# Editing an antibody Fv against a LAGLIDADG homing endonuclease protein

The target was a homing endonuclease LAGLIDADG domain-containing protein from Candidatus Hadarchaeia.

Target sequence: MTINNNKSEFNMGWVVGFIESKGVFTTNTIKFSRKTKSGLKKYRYRNPVFYLVSGDRSALEIIRDLLGMGKIDRHGLVFHLGIRRKDECLHLVDFLEGKLRSVHRIQQFAAWRKRVLEWKSRARGEGVEQGSELAPGSS

Starting Fv, with heavy (HC) and light (LC) chains each numbered sequentially: VH: QVQLVQSGAEVKKPGASVKVSCKAFGYTFTGNFIHWVRQAPGQGLEWVGWINPGLDETKYAQKFQGRVTMTRDTSISTAYMELSRLRSDDTAVYYCARMMRDGGHDVLDVWGQGTMVTVSS VL: DIQMTQSPSSVSASVGDRVTIACRASQDIDDTLNWYQQRPGKAPQLLIYAADSLESGVPSRFSGSGSGTDFTLTINSLQPEDFATYYCQQIFTRLPTFGGGTKLEIK

Structure prediction before any mutation:
């Protein structure tokens, strides 16, 4: 990266623009088993997750480094920058607050933000028995 | 080899300001946050703040709001911490540290050697 | 802010002993807990991250455990070079905080 490309306003606009254009605010299902009075029960969490997909790993590396969060994984011919940990999702909420511009993306983020904040307030180990829906849990 | 090299010791009078530098070597400076942590003589570690050099974004501990300014110069891979209106309880060693992701978790993996700032009347 | 409470503040032990140091967070921080070792006159060094993962080059006699609010650092078979002060740090929020430290003195 050249010194011309380190201007903070340019970098901020570029990162936010990339997220607004390509960002995926969704959920991921995590399954686990827990011993209860009635025996072993199977549960699932639906945790919020964010990711970016690109065939250009270098673009994702720049975004990861500017955000200070996310993990890049290869998926065939493309790469994913994923933000899936509770702490990172909270960091992303803080980062994006007030920065998205389109009505559709603001609404998507608001719904996702709500799930992240619900996840933050949930006691460790809370989940939902498979086939029902409750707020996401932590690892 | 990744390394953080800090400026030398400072002796200041109450009411003055001090500016400590932290020069980074061996990695892309804008790729990692720099944290500042201080340690008063015989005391524990106290987090002062961080700077994100790529976005020129900062966060400061509440205790230091209004007295600390963290800046950087990306052309020379250097971070700065300026603390103003110094008082005797600001006497401490001031460390800079790089925040790195290790296995998907944030850590302070590389520390500068520390800069002693002595505030005496 | 998340408060980190470390205990004991100091401990005296002999070479070969097993030592356990506790760290408690004021709220659930998952596993976002780091341990640092600081030898006298030196900068801190990362020891354990993510509550239980050893940093590269750290001897296997060190181990960490815990999640949520209660964490421990254990040193099995204490060695003379383990004389140091140990700090826990939460980095769950972007306002990280340290525990008060535990000074380990070798008898």
């Amino acid at each position: 990266m050249t010194i011309n490309n380190n201007k903070s306003e340019f970098n901020m606009g570029w990162v936010v623009g990339f997220i607004e254009s390509k960002g995926v605010f969704t959920t991921n299902t995590i399954k686990f088993s827990r011993k209860t009075k009635s025996g072993l029960k199977k549960y699932r969490y639906r945790n919020p997750v964010f990711y970016l997909v690109s065939g250009d790993r270098s673009a994702l590396e720049i975004i990861r480094d500017l955000l200070g969060m996310g993990k890049i994984d290869r998926h065939g011919l493309v790469f994913h920058l994923g933000i899936r940990r509770k702490d990172e999702c909270l960091h992303l909420v803080d980062f994006l607050e007030g920065k998205l511009r389109s009505v559709h993306r603001i609404q998507q983020f608001a719904a996702w933000r709500k799930r992240v904040l619900e996840w933050k307030s949930r006691a460790r180990g809370e989940g939902v028995e498979q086939g029902s829906e409750l707020a996401p849990g932590s690892s | 080899q990744v390394q953080l090299v800090q400026s030398g010791a400072e002796v200041k009078k109450p009411g003055a300001s001090v500016k400590v530098s932290c020069k980074a070597f061996g990695y892309t400076f804008t790729g990692n946050f720099i944290h500042w942590v201080r340690q008063a003589p015989g005391q524990g570690l106290e987090w002062v703040g961080w700077i994100n050099p790529g976005l020129d974004e900062t966060k400061y501990a509440q205790k230091f709001q209004g007295r600390v300014t963290m800046t950087r110069d990306t052309s020379i891979s250097t971070a700065y911490m300026e603390l103003s209106r110094l008082r005797s309880d600001d006497t401490a060693v001031y460390y800079c540290a790089r925040m790195m992701r290790d296995g998907g978790h944030d850590v302070l993996d590389v520390w500068g050697q520390g800069t002693m700032v002595t505030v005496s009347s | 802010d998340i408060q980190m409470t470390q205990s004991p503040s100091s401990v005296s032990a002999s070479v070969g002993d097993r030592v356990t140091i506790a760290c408690r967070a004021s709220q659930d921080i998952d596993d976002t807990l780091n341990w640092y070792q600081q030898r006298p006159g030196k900068a801190p060094q990362l020891l354990i991250y993510a509550a239980d993962s050893l940093e590269s080059g750290v001897p296997s006699r060190f181990s960490g455990s815990g999640s949520g609010t209660d964490f421990t650092l254990t040193i099995n078979s204490l060695q003379p070079e383990d004389f140091a002060t140990y700090y826990c740090q939460q980095i769950f929020t972007r306002l990280p905080t340290f525990g008060g430290g535990t000074k380990l003195e070798i008898k």

All structures and effects reported here were predicted by a model and, though plausible, have not been checked by experiment.

## Design 1: LC D28→E, D30→Y and R94→T

Together, LC D28→E, D30→Y and R94→T were predicted to weaken binding greatly. In the parent, both aspartates formed salt bridges with target R124, while LC R94 hydrogen-bonded to target H91 and the backbone of L67 and G68. The design could not be placed reliably, and no single edit could be blamed.

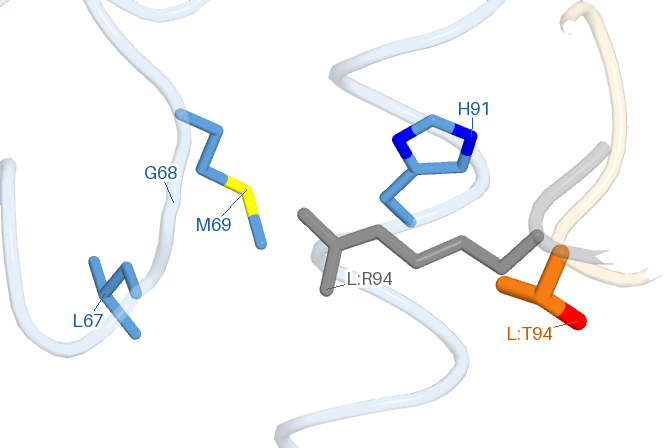
LC R94→T overlaid on the parent's pose, with the old side chain gray, the new one orange and target L67, G68 and H91 blue. Dashes in these pictures mark polar contacts in a single prediction; only those that persist from model to model count as bonds in the text.

## Design 2: HC L55→Y

Predicted affinity fell sharply with HC L55→Y. The CDR-H2 leucine had rested against target N11, M12, L66 and F95, a largely hydrophobic patch. No dependable pose emerged with tyrosine, which may be too bulky or polar for this site.

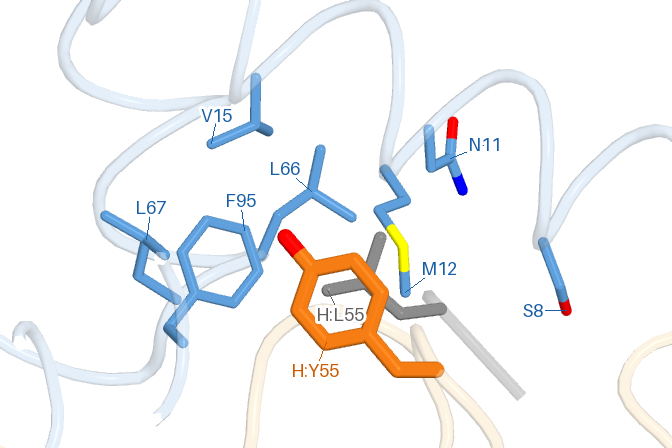
HC L55→Y among target N11, M12, L66 and F95.

## Design 3: HC G54→L, HC D106→P and LC T93→L

Combining HC G54→L, HC D106→P and LC T93→L was predicted to be strongly deleterious. The HC G54 backbone had hydrogen-bonded to target N11, whereas the other two residues only grazed the target. The new binding mode was uncertain. Replacing glycine or introducing proline can distort a loop, but neither change was isolated.

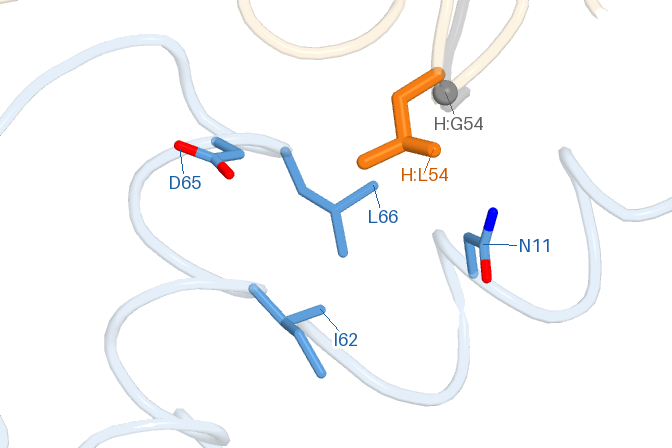
HC G54→L beside target N11, I62, D65 and L66.

## Design 4: LC R94→N

LC R94→N alone caused a large fall in predicted affinity. The CDR-L3 arginine had reached both target H91 and the L67–G68 backbone, and without it the model found no convincing pose. Asparagine, like the earlier threonine, is short and uncharged, suggesting that this position needs reach, positive charge or both.

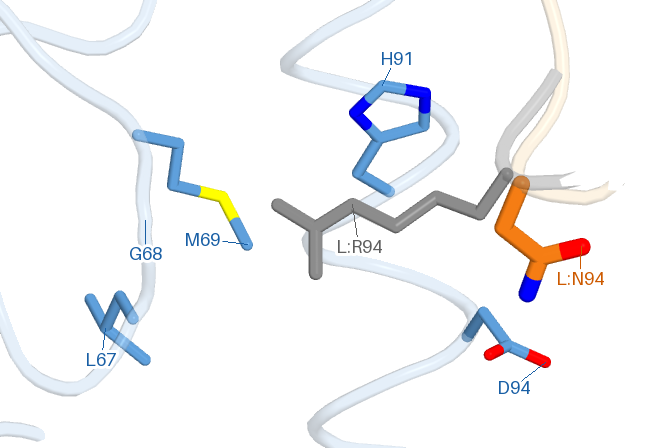
LC R94→N overlaid on the parent's pose, near target L67, G68, H91 and D94.

## Design 5: HC D106→N

HC D106→N was predicted to strengthen binding, and this design became the parent. Both residues made only marginal contact from CDR-H3, near target G68. Elsewhere, HC F33 gained packing against target L67, and the HC G104 backbone hydrogen-bonded to target R85, which lost its salt bridge with LC D31. LC R94 traded its bonds to the target backbone for a salt bridge with target D94. Removing the charge probably helped indirectly, by letting neighbouring contacts rearrange.

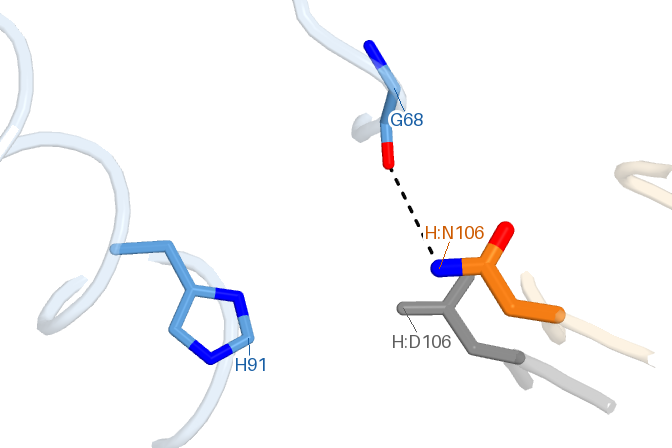
HC D106→N near target G68 and H91.

## Design 6: LC D30→P

With LC D30→P, predicted affinity fell. This CDR-L1 position lost its salt bridge to target R124, and proline made no stable contact. The pose shifted, and target R85 lost a hydrogen bond to HC H105 while gaining one to the LC F92 backbone. Either the missing charge or proline's backbone constraint could account for the fall.

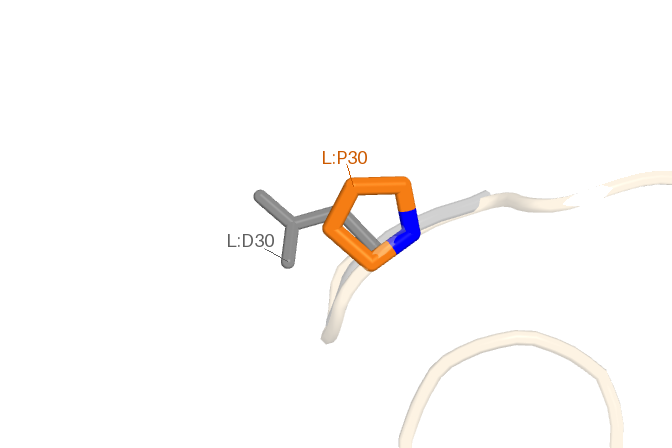
LC D30→P, with the parent overlaid on the new pose and no target residue close enough to show.

## Design 7: LC F92→R

LC F92→R was predicted to be neutral, and the parent was retained. The CDR-L3 phenylalanine had packed against target K86 and D87, with a backbone hydrogen bond to target H91; arginine kept only the D87 contact. LC D30 and R94 also lost salt bridges, but new hydrogen bonds from LC R94 to target L67 and H91 may have compensated.

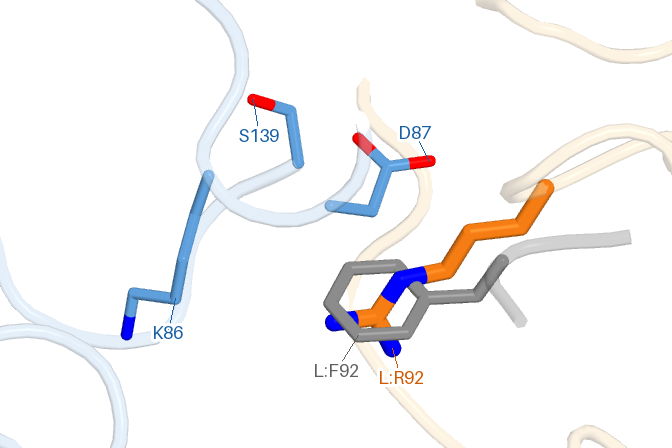
LC F92→R beside target K86 and D87.

## Design 8: HC K59→P, LC D28→E and LC D30→Y

HC K59→P with LC D28→E and D30→Y lowered predicted affinity steeply. HC K59 had only brushed target D94, while both LC aspartates paired with target R124. No trustworthy pose remained. The same LC edits appeared in design 1, making them suspects, although proline could also have disturbed CDR-H2.

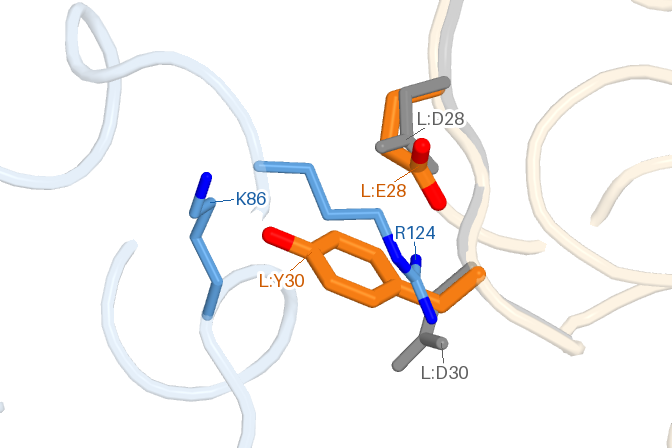
LC D28→E and D30→Y overlaid on the parent's pose, near target K86 and R124.

## Design 9: HC G104→D

Predicted affinity rose with HC G104→D, which was carried forward. The CDR-H3 aspartate kept the backbone hydrogen bond to target R85 and added packing against target K71 and R85. An acidic side chain plausibly suits these basic neighbours, although it formed no modelled salt bridge. LC R94 also exchanged its salt bridge for hydrogen bonds to target L67 and H91.

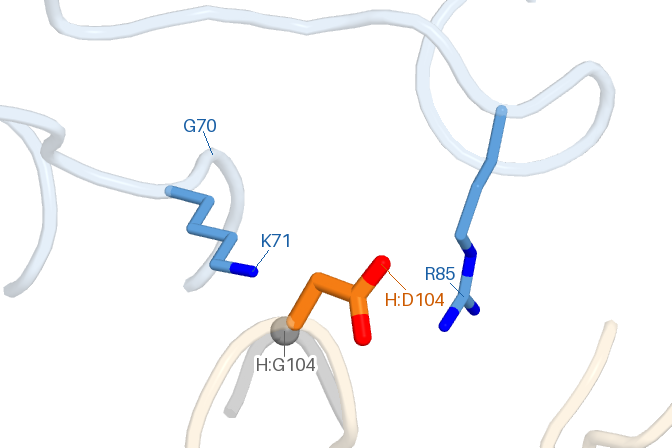
HC G104→D beside target G70, K71 and R85.

## Design 10: HC F33→L

HC F33→L was predicted to be highly deleterious. The CDR-H1 ring had lain against target L67 and G68, and the leucine design had no well-defined pose. A flat aromatic ring may cover the exposed backbone at a glycine better than a branched side chain can.

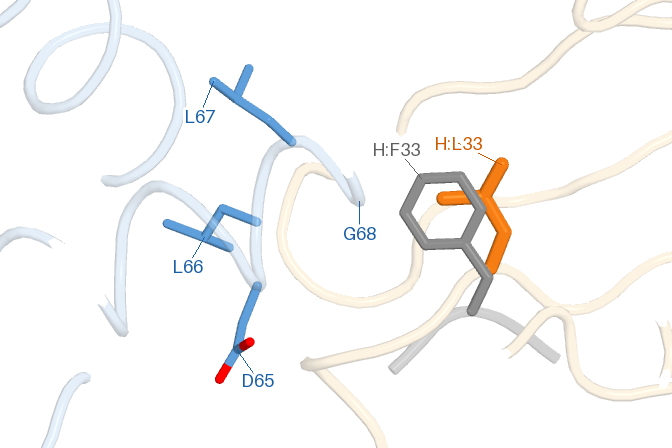
HC F33→L near target L66, L67 and G68.

## Design 11: HC R101→Y, HC G103→T and LC D28→S

HC R101→Y, HC G103→T and LC D28→S were jointly predicted to weaken binding severely. Tyrosine still packed against target M69, but a hydrogen bond replaced arginine's salt bridge to target E88. LC S28 lost the salt bridge to target R124, and HC T103 made no lasting contact. Losing these charge pairs probably contributed, despite a new one between LC D30 and target K86.

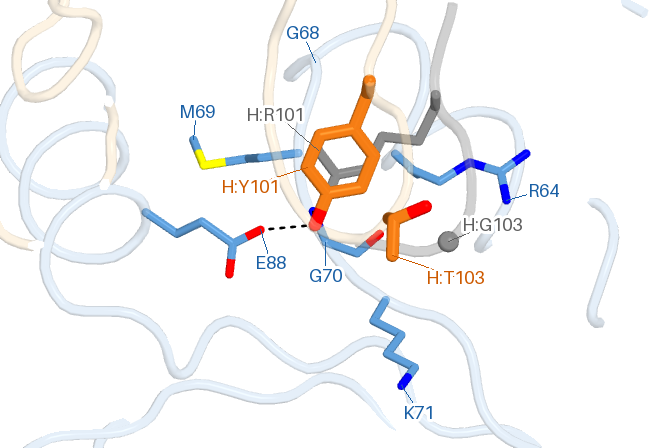
HC R101→Y and G103→T near target R64, M69, G70 and E88.

## Design 12: HC K59→W, HC R101→N and LC F92→Y

After HC K59→W, HC R101→N and LC F92→Y, predicted affinity fell far below the parent's. The complex could not be modelled with confidence. As in design 11, the arginine that paired with target E88 was gone, but added bulk near target D94 or D87 could also have interfered.

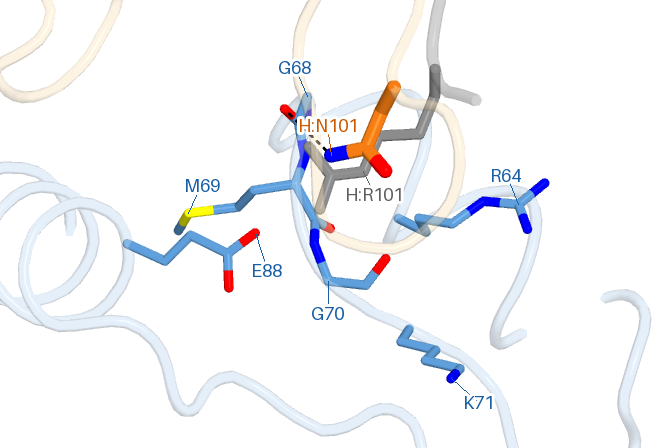
HC R101→N near target R64, M69, G70 and E88.

## Design 13: HC G31→R, G103→K and H105→Y

Together, HC G31→R, G103→K and H105→Y were predicted to be beneficial, and all three were kept. In CDR-H1, where glycine had scarcely reached target D65, arginine formed a salt bridge with it and packed against target I62. HC K103 had no persistent contact, and HC Y105 still packed against target R85 but lost histidine's hydrogen bond. HC R31 offered the clearest new contacts, although its contribution was not isolated.

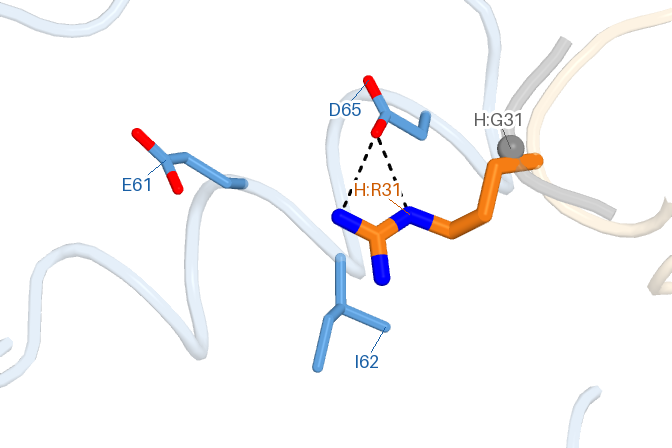
HC G31→R beside target E61, I62 and D65.

## Design 14: LC F92→I

LC F92→I was predicted to weaken binding. Isoleucine retained packing against target D87 but lost the contacts with target K86, L90 and H91. Arginine had likewise kept only D87 without penalty in an earlier parent, so these losses do not fully explain the result. Isoleucine's branching near the backbone may fit this loop poorly.

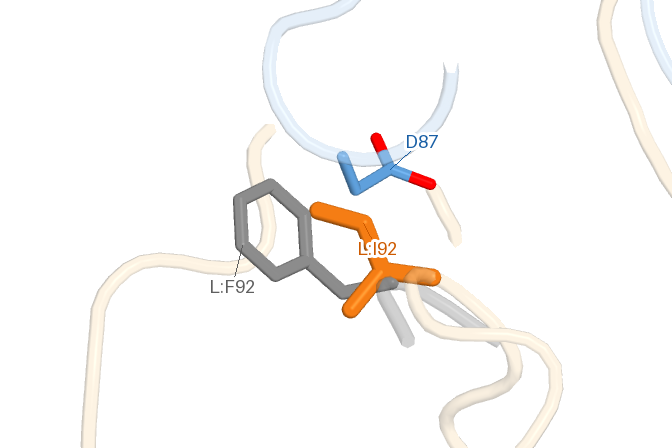
LC F92→I beside target D87, with the parent overlaid on the new pose.

## Design 15: LC T32→N

LC T32→N produced a steep drop in predicted affinity. This CDR-L1 position exchanged packing against target D87 for a hydrogen bond to target R85. Meanwhile, HC D104 came close to the like-charged target E88, and HC K59 lost a salt bridge to target D94. The new bond apparently came at the expense of the wider interface.

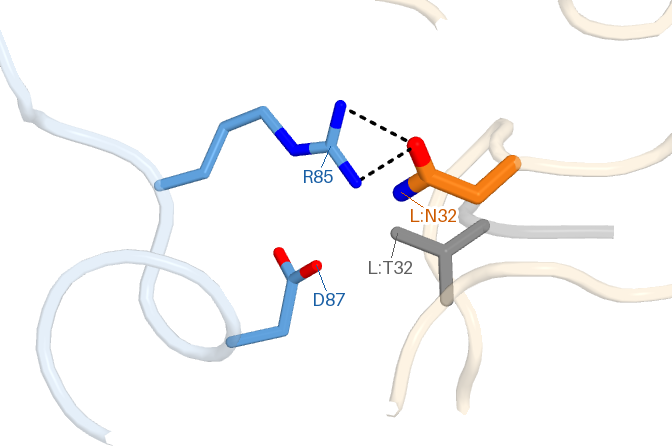
LC T32→N near target R85 and D87.

## Final design: HC G31→R, G103→K, G104→D, H105→Y and D106→N

Design 13, which included the edits from designs 5 and 9, was the best overall. Its interface was confidently modelled, and its predicted affinity was far above that of the starting Fv.

Final sequence: VH: QVQLVQSGAEVKKPGASVKVSCKAFGYTFTRNFIHWVRQAPGQGLEWVGWINPGLDETKYAQKFQGRVTMTRDTSISTAYMELSRLRSDDTAVYYCARMMRDKDYNVLDVWGQGTMVTVSS VL: DIQMTQSPSSVSASVGDRVTIACRASQDIDDTLNWYQQRPGKAPQLLIYAADSLESGVPSRFSGSGSGTDFTLTINSLQPEDFATYYCQQIFTRLPTFGGGTKLEIK

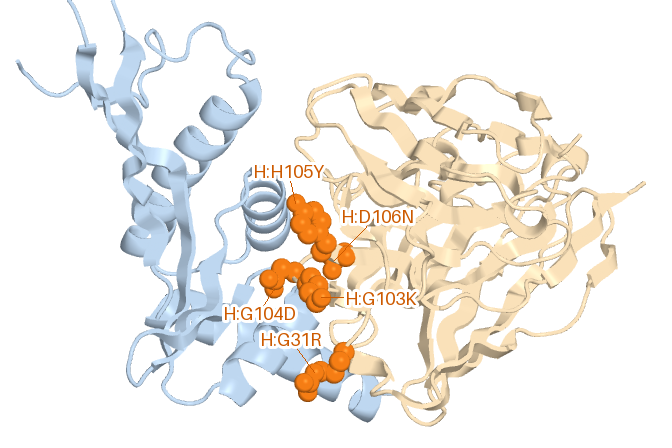
The final complex, with the target pale blue, the binder pale orange and side chains that differ from the start as orange spheres.

## What the target wants from a binder

The predictions favored hydrophobic packing around target L66–G68, from leucine at HC 55 and phenylalanine at HC 33, alongside hydrogen bonds from HC N52 and the HC G54 backbone. They also favored locally matched charges: arginines at HC 101, LC 94 and probably HC 31 facing target E88, D94 and D65, respectively; aspartates at LC 28 and 30 facing target R124; and aspartate at HC 104 beside target K71 and R85. Neutral asparagine was preferred to aspartate at HC 106. Against target D87, threonine suited LC 32, while LC 92 accepted phenylalanine or arginine more readily than isoleucine.

The predictions argued against shortening LC R94, removing the HC F33 ring, or placing tyrosine at HC 55, proline at LC 30 or asparagine at LC 32. Replacing HC R101, HC G54 or LC D28 also looked unfavorable, although that evidence came only from combined edits.